A tryptophan on a loop marked this site on FliS, a flagellar secretion chaperone from Actinomycetes. A second tryptophan lay on a nearby helix, and a 72-residue minibinder was modelled against both. All structures and binding outcomes here were computed, and none was tested by experiment.

Target sequence: MTYPPPGAARARYLADSISTASPARLLVMLYDRLVQDIAQGEQAIREGNRLLAGERLMHAQDIISELLATLDLTAWDGAENVAALYRWMLSELVQANIKQDAGKAASTLELANELRDAWREAAMAVGSA

Starting binder: DESEMYAIEMLAYFIFVLRFMLRKGISADDIIKSFYEFKEIVENAKPLSEDLKKFLTSLIDAEIEEVKKESQ

Computed backbone of the complex, before any changes:
């Protein structure tokens, strides 16, 4: 039995590092969960399951609140526009839950998908730099 | 890296805005104007390292050239 090649131990350490998600990967995972929560909340509304809808949509609100709280509005001149997108989503999710409005959940889901896709692409591009 | 996270945030917003402008049929001239404005924002972003500023600027320049080619 031969010893593994010199890169095998490095590959195992790299795999362990990947499983301990970087800040950028954690952010993309948070966006993935946000999309999942809104989609499940929308479906719950359409099925008349108000309790499940509330649970999913309120968890989505918590995710957006965390994204907003970690945003540094003074870091660059466009950060306020990102904050405005988050505030709009928050307001729409609150109303979707209060009114059991599947349409508001669906339109918010569309925006969340667009933001997730943009963030994932940006994270991949910068991570490869 | 904190500088890396800000670069990701700025690039994500740029990608999001670019896709929005394309869906709305915004003119090539106005898209290019927005790209030049974003380049200035990148250059003035204090939390970005100089390497990341150069990287983001090169991506924006490539997109400007692509939009110019397609508009001709």
């Amino acid at each position: 039995m031969t010893y593994p090649p010199p890169g095998a131990a490095r590959a195992r350490y790299l795999a362990d590092s990947i499983s301990t998600a970087s800040p950028a990967r954690l952010l993309v995972m948070l966006y993935d969960r946000l999309v999942q929560d809104i989609a499940q909340g929308e479906q719950a509304i359409r099925e008349g399951n108000r309790l499940l809808a509330g649970e999913r949509l309120m968890h989505a609100q918590d995710i957006i609140s965390e994204l907003l709280a970690t945003l540094d509005l003074t870091a660059w001149d466009g950060a306020e526009n990102v904050a405005a997108l988050y505030r709009w989503m928050l307001s729409e999710l609150v109303q979707a839950n209060i009114k059991q409005d599947a349409g508001k959940a669906a339109s918010t889901l569309e925006l969340a998908n667009e933001l997730r896709d943009a963030w994932r692409e940006a994270a991949m591009a910068v991570g490869s730099a | 890296d904190e500088s890396e996270m800000y670069a990701i945030e700025m690039l994500a917003y740029f990608i999001f805005v670019l896709r929005f402008m394309l869906r709305k049929g915004i003119s090539a001239d106005d898209i290019i104007k927005s790209f030049y404005e974003f380049k200035e924002i990148v250059e003035n972003a204090k939390p970005l390292s100089e390497d990341l500023k150069k990287f983001l600027t090169s991506l924006i320049d490539a997109e400007i050239e692509e939009v110019k080619k397609e508009s001709q």

The binder's first helix made most of the contacts, reaching the target's loop around Trp76 and its helix around Trp119. Each candidate was built from the incumbent, the best design so far, and compared with it.

## Leu11 and Ala12

According to the structural model, p.Leu11Phe with p.Ala12Gln greatly decreased binding. In the binder's first helix, Leu11 had rested on target Ala122 and Ala12 on target Trp119, but the candidate could not be placed reliably. Extra bulk or a polar amide may have suited this nonpolar surface poorly, though neither substitution was tested alone.

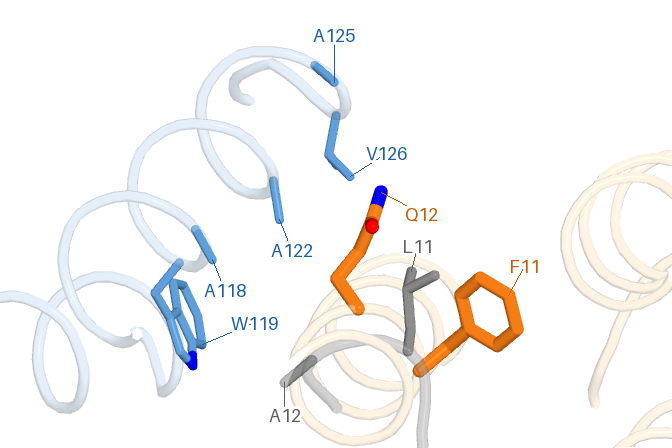
Substitutions p.Leu11Phe and p.Ala12Gln near target Trp119 and Ala122, with old side chains gray, new ones orange and target residues blue. In every panel, a dashed line is a polar contact in that particular model; the description keeps to bonds found in a majority of the models.

## Ala12 and Phe16

Against the incumbent, p.Ala12Val with p.Phe16Ile likely lost on binding by a wide margin, leaving no trustworthy complex. Binder Phe16 had covered target Leu85, Leu111, Glu114 and Leu115. Isoleucine may have been too short for that patch, or branched valine awkward against target Trp119.

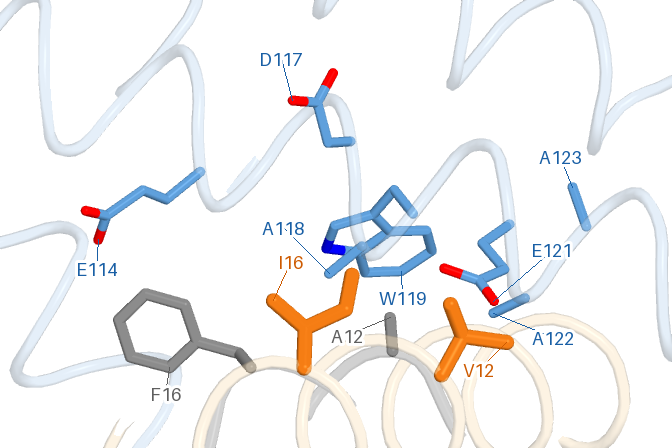
Substitutions p.Ala12Val and p.Phe16Ile, laid onto the earlier pose near target Glu114, Ala118 and Trp119.

## Tyr13

With p.Tyr13Phe, the binder was predicted to hold the target far less firmly. Its Tyr13 had nestled against target Trp76, Asn81 and Val82, donating or accepting a hydrogen bond at Asn81. Removing only the hydroxyl left the binding mode uncertain, which suggested that this polar tip helped seat the helix.

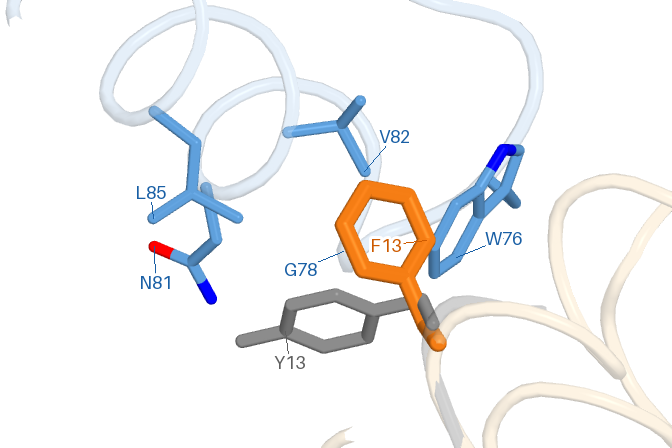
Substitution p.Tyr13Phe, laid onto the earlier pose beside target Trp76, Asn81 and Val82.

## Glu4 and Glu9

Consider p.Glu4Tyr with p.Glu9Met. The pair badly hurt predicted binding, and no dependable pose emerged. Binder Glu4 had touched target Val126, while Glu9 had lain among target Leu71, Trp76 and Trp119 and hydrogen-bonded to Trp76. Methionine could not replace that bond, although the new tyrosine may also have contributed.

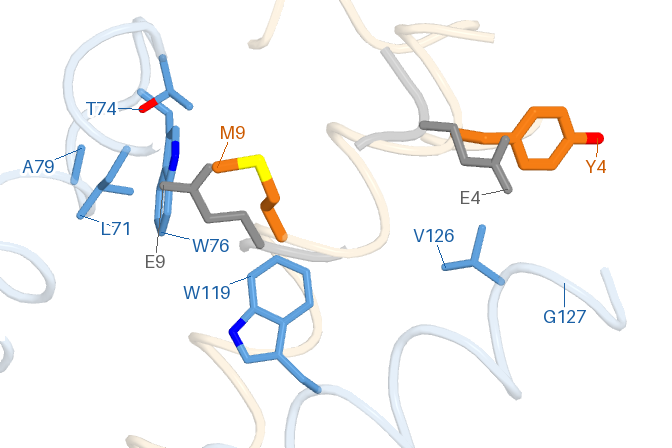
Substitutions p.Glu4Tyr and p.Glu9Met with target Leu71, Trp76, Trp119 and Val126.

## Tyr6

Introducing p.Tyr6Val raised the binder's predicted affinity. Tyrosine had leaned on Asp72 and Ala75 in the target's loop, whereas valine kept only Ala75. A compact side chain perhaps fitted the loop more easily. Binder Glu2 now sat near target Asp72, an unfavorable pairing of negative charges, yet this candidate became the incumbent.

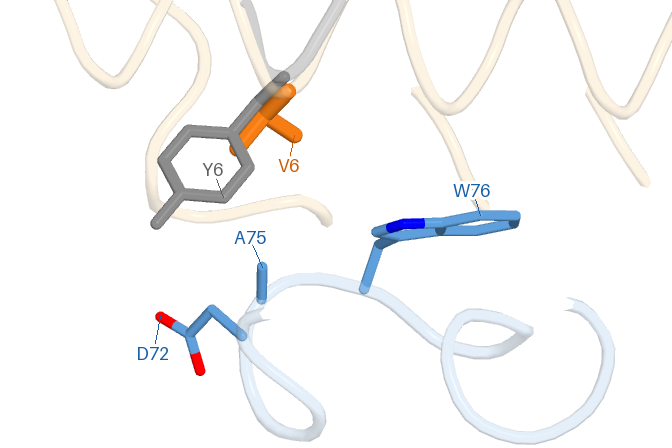
Substitution p.Tyr6Val beside target Asp72, Ala75 and Trp76.

## Ala7 and Ile15

In the model, p.Ala7Glu with p.Ile15Tyr sharply decreased binding and left the binder's placement unresolved. Its Ala7 had faced target Val126, and Ile15 had met target Ala118, Glu121 and Ala122. Either larger side chain could have crowded the target's helix, and the glutamate also brought charge to a nonpolar contact.

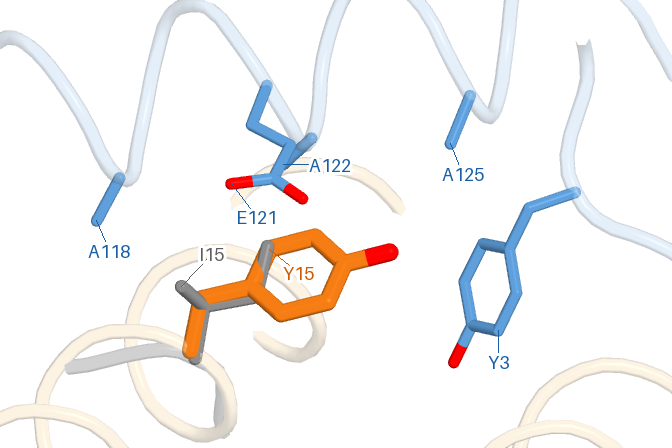
Substitution p.Ile15Tyr near target Ala118, Glu121 and Ala122.

## Met10

Against the incumbent, p.Met10Ile likely won on binding, and it was carried forward. Both side chains lay against target Trp76, and binder Val6 lost its contact with target Ala75, so the contacts did not explain the gain. The less flexible isoleucine may have offered the tryptophan a steadier surface.

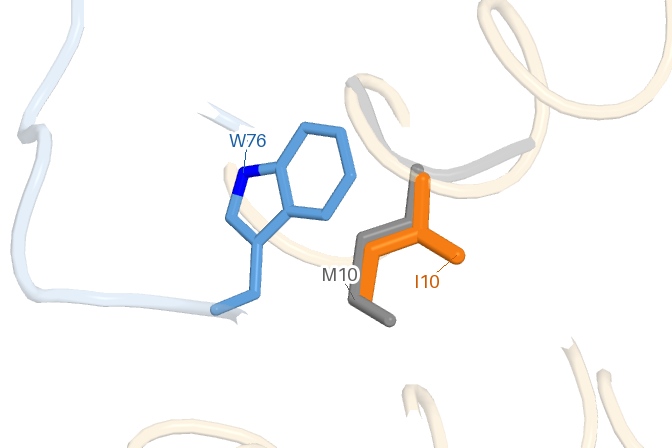
Substitution p.Met10Ile next to target Trp76.

## Glu2 and Phe20

With p.Glu2Arg and p.Phe20Arg, the modelled binder held the target more firmly, and both were kept. Arg2 turned the like-charge encounter with target Asp72 into a salt bridge. Arg20 formed another with target Glu114, where phenylalanine had made no lasting contact. Binder Val6 also regained target Asp72 and Ala75, and Glu9 gained contact with target Leu71. Complementary charge at both ends of the helix was a plausible explanation, but each arginine's share was unknown.

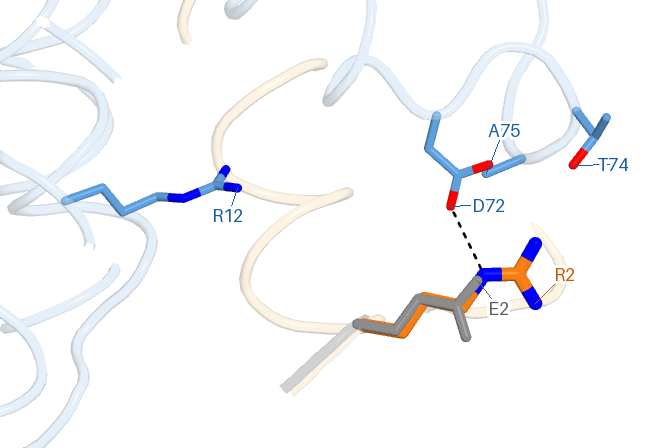
Substitution p.Glu2Arg near target Asp72, Thr74 and Ala75.

## Ala12

Next came p.Ala12Lys. It severely hurt predicted binding, and the model found no convincing arrangement for the complex. Alanine had sat against target Trp119 in the middle of the interface, where burying lysine's charge would probably have been costly.

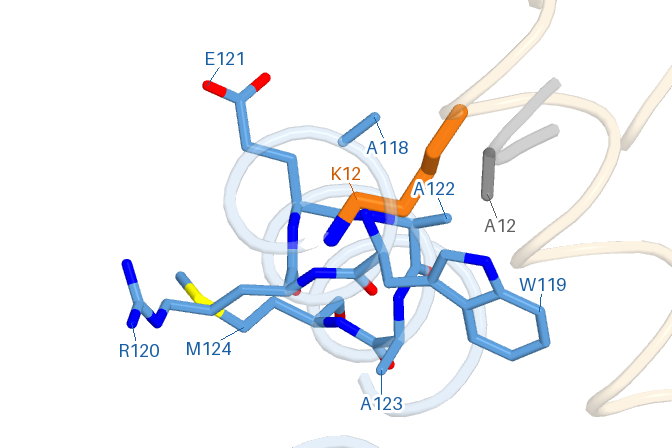
Substitution p.Ala12Lys, laid onto the earlier pose near target Ala118, Trp119 and Ala122.

## Ala7

Introducing p.Ala7Thr greatly lowered the expected affinity. Alanine had fitted against target Val126, which threonine only grazed. Binder Val6 also lost target Asp72, and Glu9 lost a hydrogen bond to that residue's backbone. A branched, polar side chain may have been hard to accommodate in this spot.

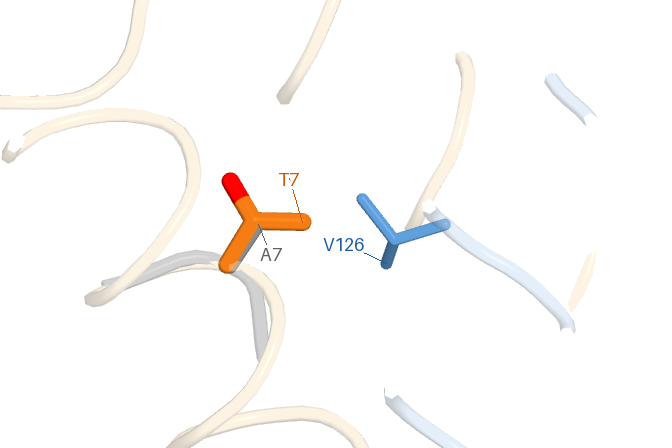
Substitution p.Ala7Thr facing target Val126.

## Ala7 again

According to the model, p.Ala7Gly left binding essentially unaffected, so the incumbent stayed. Glycine scarcely reached target Val126, and the same contacts with target Asp72 disappeared as with threonine. Those losses therefore could not explain threonine's large penalty. The position seemed to tolerate removing a side chain better than enlarging it.

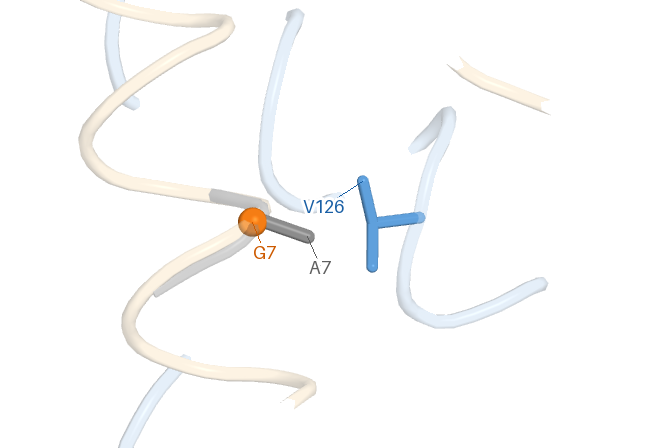
Substitution p.Ala7Gly facing target Val126.

## Ala12 and Phe55

Against the incumbent, p.Ala12Met with p.Phe55Leu likely tied on binding and was not adopted. Met12 kept target Trp119 and extended to Val82 and Ala118, while binder Met5 also gained Trp119. In the binder's third helix, Leu55 retained target Ala129 but gave up phenylalanine's contacts with Ala125 and Val126. A gain at one position may have offset a loss at the other.

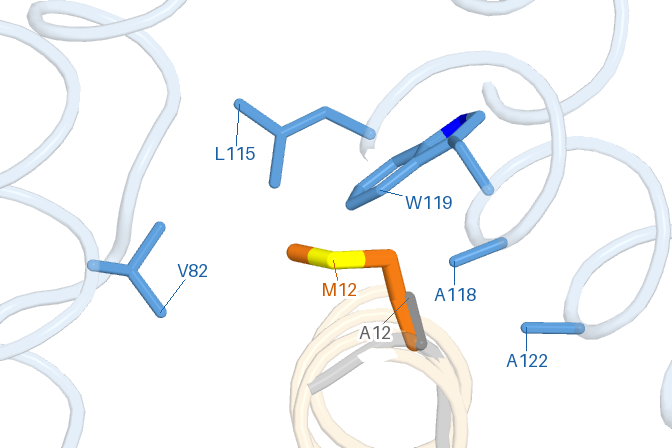
Substitution p.Ala12Met among target Val82, Ala118 and Trp119.

## Ala12 and Phe35

With p.Ala12Met and p.Phe35Ala, the binder was predicted to hold the target more firmly, and this candidate became the incumbent. Met12 again reached target Val82, Ala118 and Trp119, this time with binder Phe55 intact. Flexible, unbranched and nonpolar, methionine plausibly filled space that alanine had left empty. Position 35, in the binder's second helix, had no stable target contact before or after, but an indirect contribution could not be excluded.

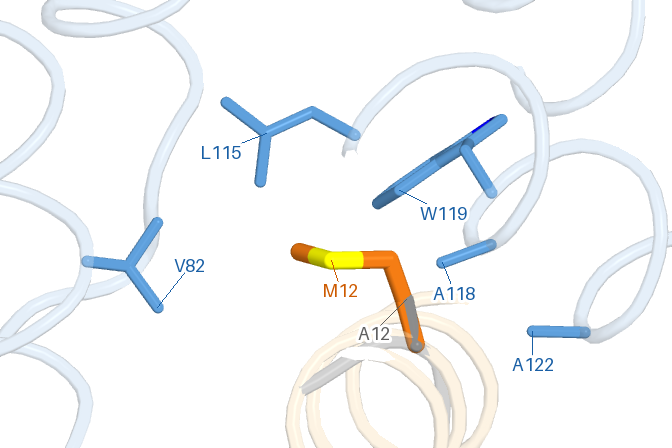
Substitution p.Ala12Met with target Val82, Leu115, Ala118 and Trp119.

## Leu52 and Lys68

Take p.Leu52His with p.Lys68Arg. The pair made little difference to predicted binding and was set aside. Both lay in the binder's third helix, where position 52 only brushed target Val126 and position 68 made no persistent contact, whichever side chains were present. Such peripheral positions probably had little influence.

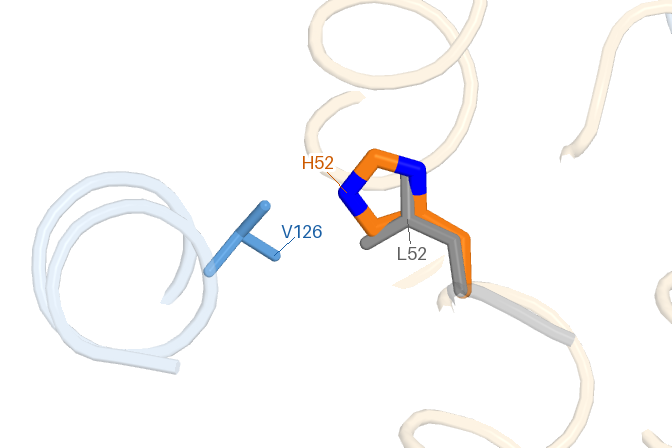
Substitution p.Leu52His near target Val126.

## Arg23 and Lys46

Introducing p.Arg23Lys with p.Lys46Gly kept the computed affinity about level, and the incumbent remained. Binder Arg23's salt bridge with target Glu114 dwindled to a faint contact with lysine. Loop position 46 merely skimmed target Ala75 in both forms. The bridge may have been dispensable because binder Arg20 was available to pair with the same glutamate.

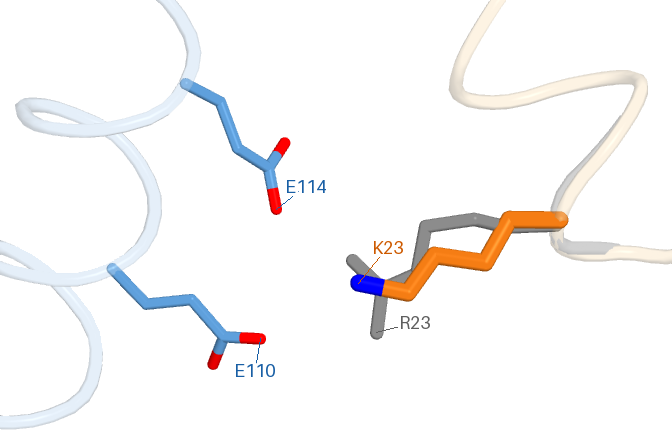
Substitution p.Arg23Lys near target Glu110 and Glu114.

## Val6 and Ile8

In the structural model, p.Val6Asp with p.Ile8His greatly decreased binding, and no credible pose remained. Binder Val6 had touched target Asp72, Ala75 and Trp76, while Ile8 had fitted among target Trp119, Ala122, Ala123 and Val126. Aspartate risked repelling Asp72, and histidine brought a polar ring to a hydrophobic patch. Either could have been responsible.

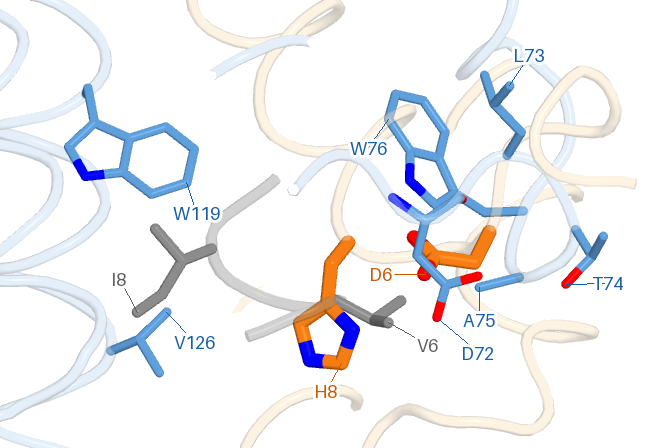
Substitutions p.Val6Asp and p.Ile8His, laid onto the earlier pose near target Asp72, Trp76, Trp119 and Val126.

## Arg2 and Phe55

Against the incumbent, p.Arg2Phe with p.Phe55His likely tied on binding, so neither was kept. Phe2 replaced the salt bridge to target Asp72 with simple contact. His55 kept target Ala129, lost Val126 and hydrogen-bonded to the backbone of Ala125. Binder Val6 also lost target Ala75, and Ile41 lost target Trp76. The new interactions may have compensated, suggesting that these edge positions accepted more than one chemistry.

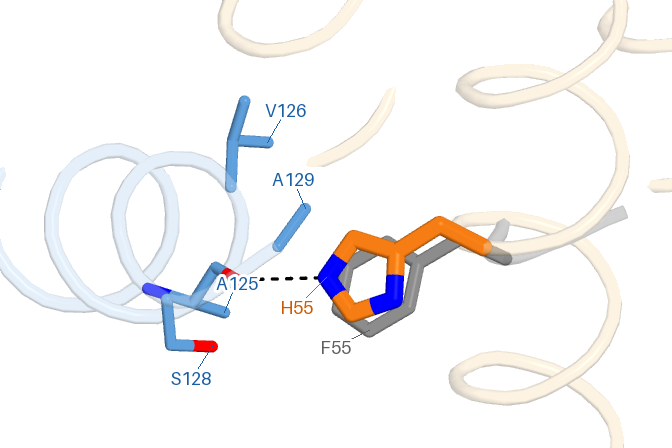
Substitution p.Phe55His beside target Ala125, Val126 and Ala129.

## Glu9 and Ala45

With p.Glu9Leu and p.Ala45Gln, the modelled binder held the target less firmly, and the incumbent stood. Leu9 still touched target Leu71, Trp76 and Trp119 but lacked glutamate's hydrogen bond to Trp76. Gln45, in a binder loop, settled against Trp76, which alanine had hardly reached, and Arg2 gained a hydrogen bond to target Thr74. Meanwhile, binder Met5, Val6 and Ile41 lost target Leu27, Trp76 and Asp77, respectively. Together with the earlier methionine candidate, this suggested that Glu9's hydrogen bond mattered, although neither trial isolated it.

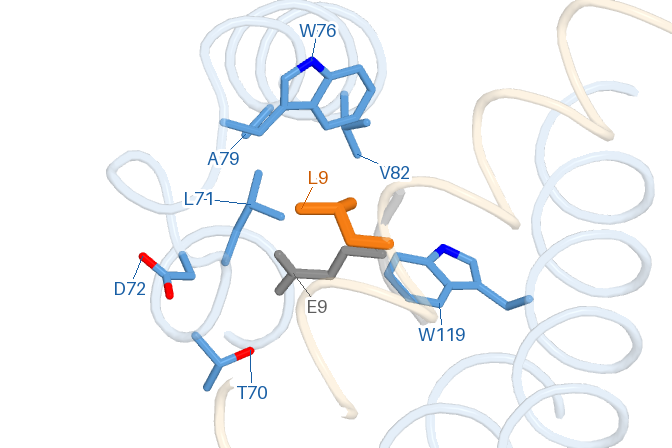
Substitution p.Glu9Leu among target Leu71, Trp76 and Trp119.

## What the predictions favored

The best design carried p.Glu2Arg, p.Tyr6Val, p.Met10Ile, p.Ala12Met, p.Phe20Arg and p.Phe35Ala. Its interface was modelled with confidence, and its predicted binding was far better than that of the starting design.

Final binder: DRSEMVAIEILMYFIFVLRRMLRKGISADDIIKSAYEFKEIVENAKPLSEDLKKFLTSLIDAEIEEVKKESQ

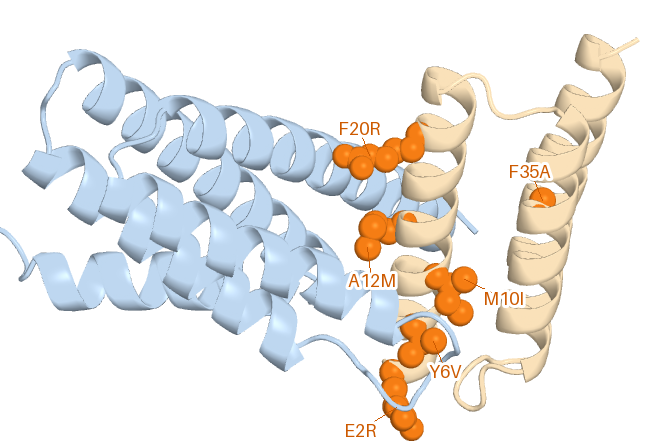
The whole final complex, with the target pale blue, the binder pale orange and side chains that differ from the start as orange spheres.

The predictions favored a largely nonpolar first helix fitted around the target's two tryptophans. Compact Val6 and Ile10 suited the Trp76 loop, while Met5, Ile8 and Met12 surrounded Trp119. Binder Leu11 and Ile15 lay against target Ala122, Phe16 covered the leucine patch, and Phe55 met the end of the target's helix. Most of these were changed only in pairs or not at all, so their individual requirements remained uncertain.

Within that core, the models favored keeping Glu9, with its hydrogen bond to target Trp76, and Tyr13 beside target Asn81. Tyr13's own hydrogen bond was absent from the final model, so the reason for that preference stayed tentative. At the rim, arginines at binder positions 2, 19, 20 and 23 matched target Asp72, Glu121 and Glu114, although the bridges from positions 2 and 23 appeared replaceable.

The predictions argued against anything larger than alanine at binder position 7, charge at position 12 and removal of the Tyr13 hydroxyl. Less directly, they discouraged nonpolar replacements for Glu9 and polar ones for Val6 and Ile8.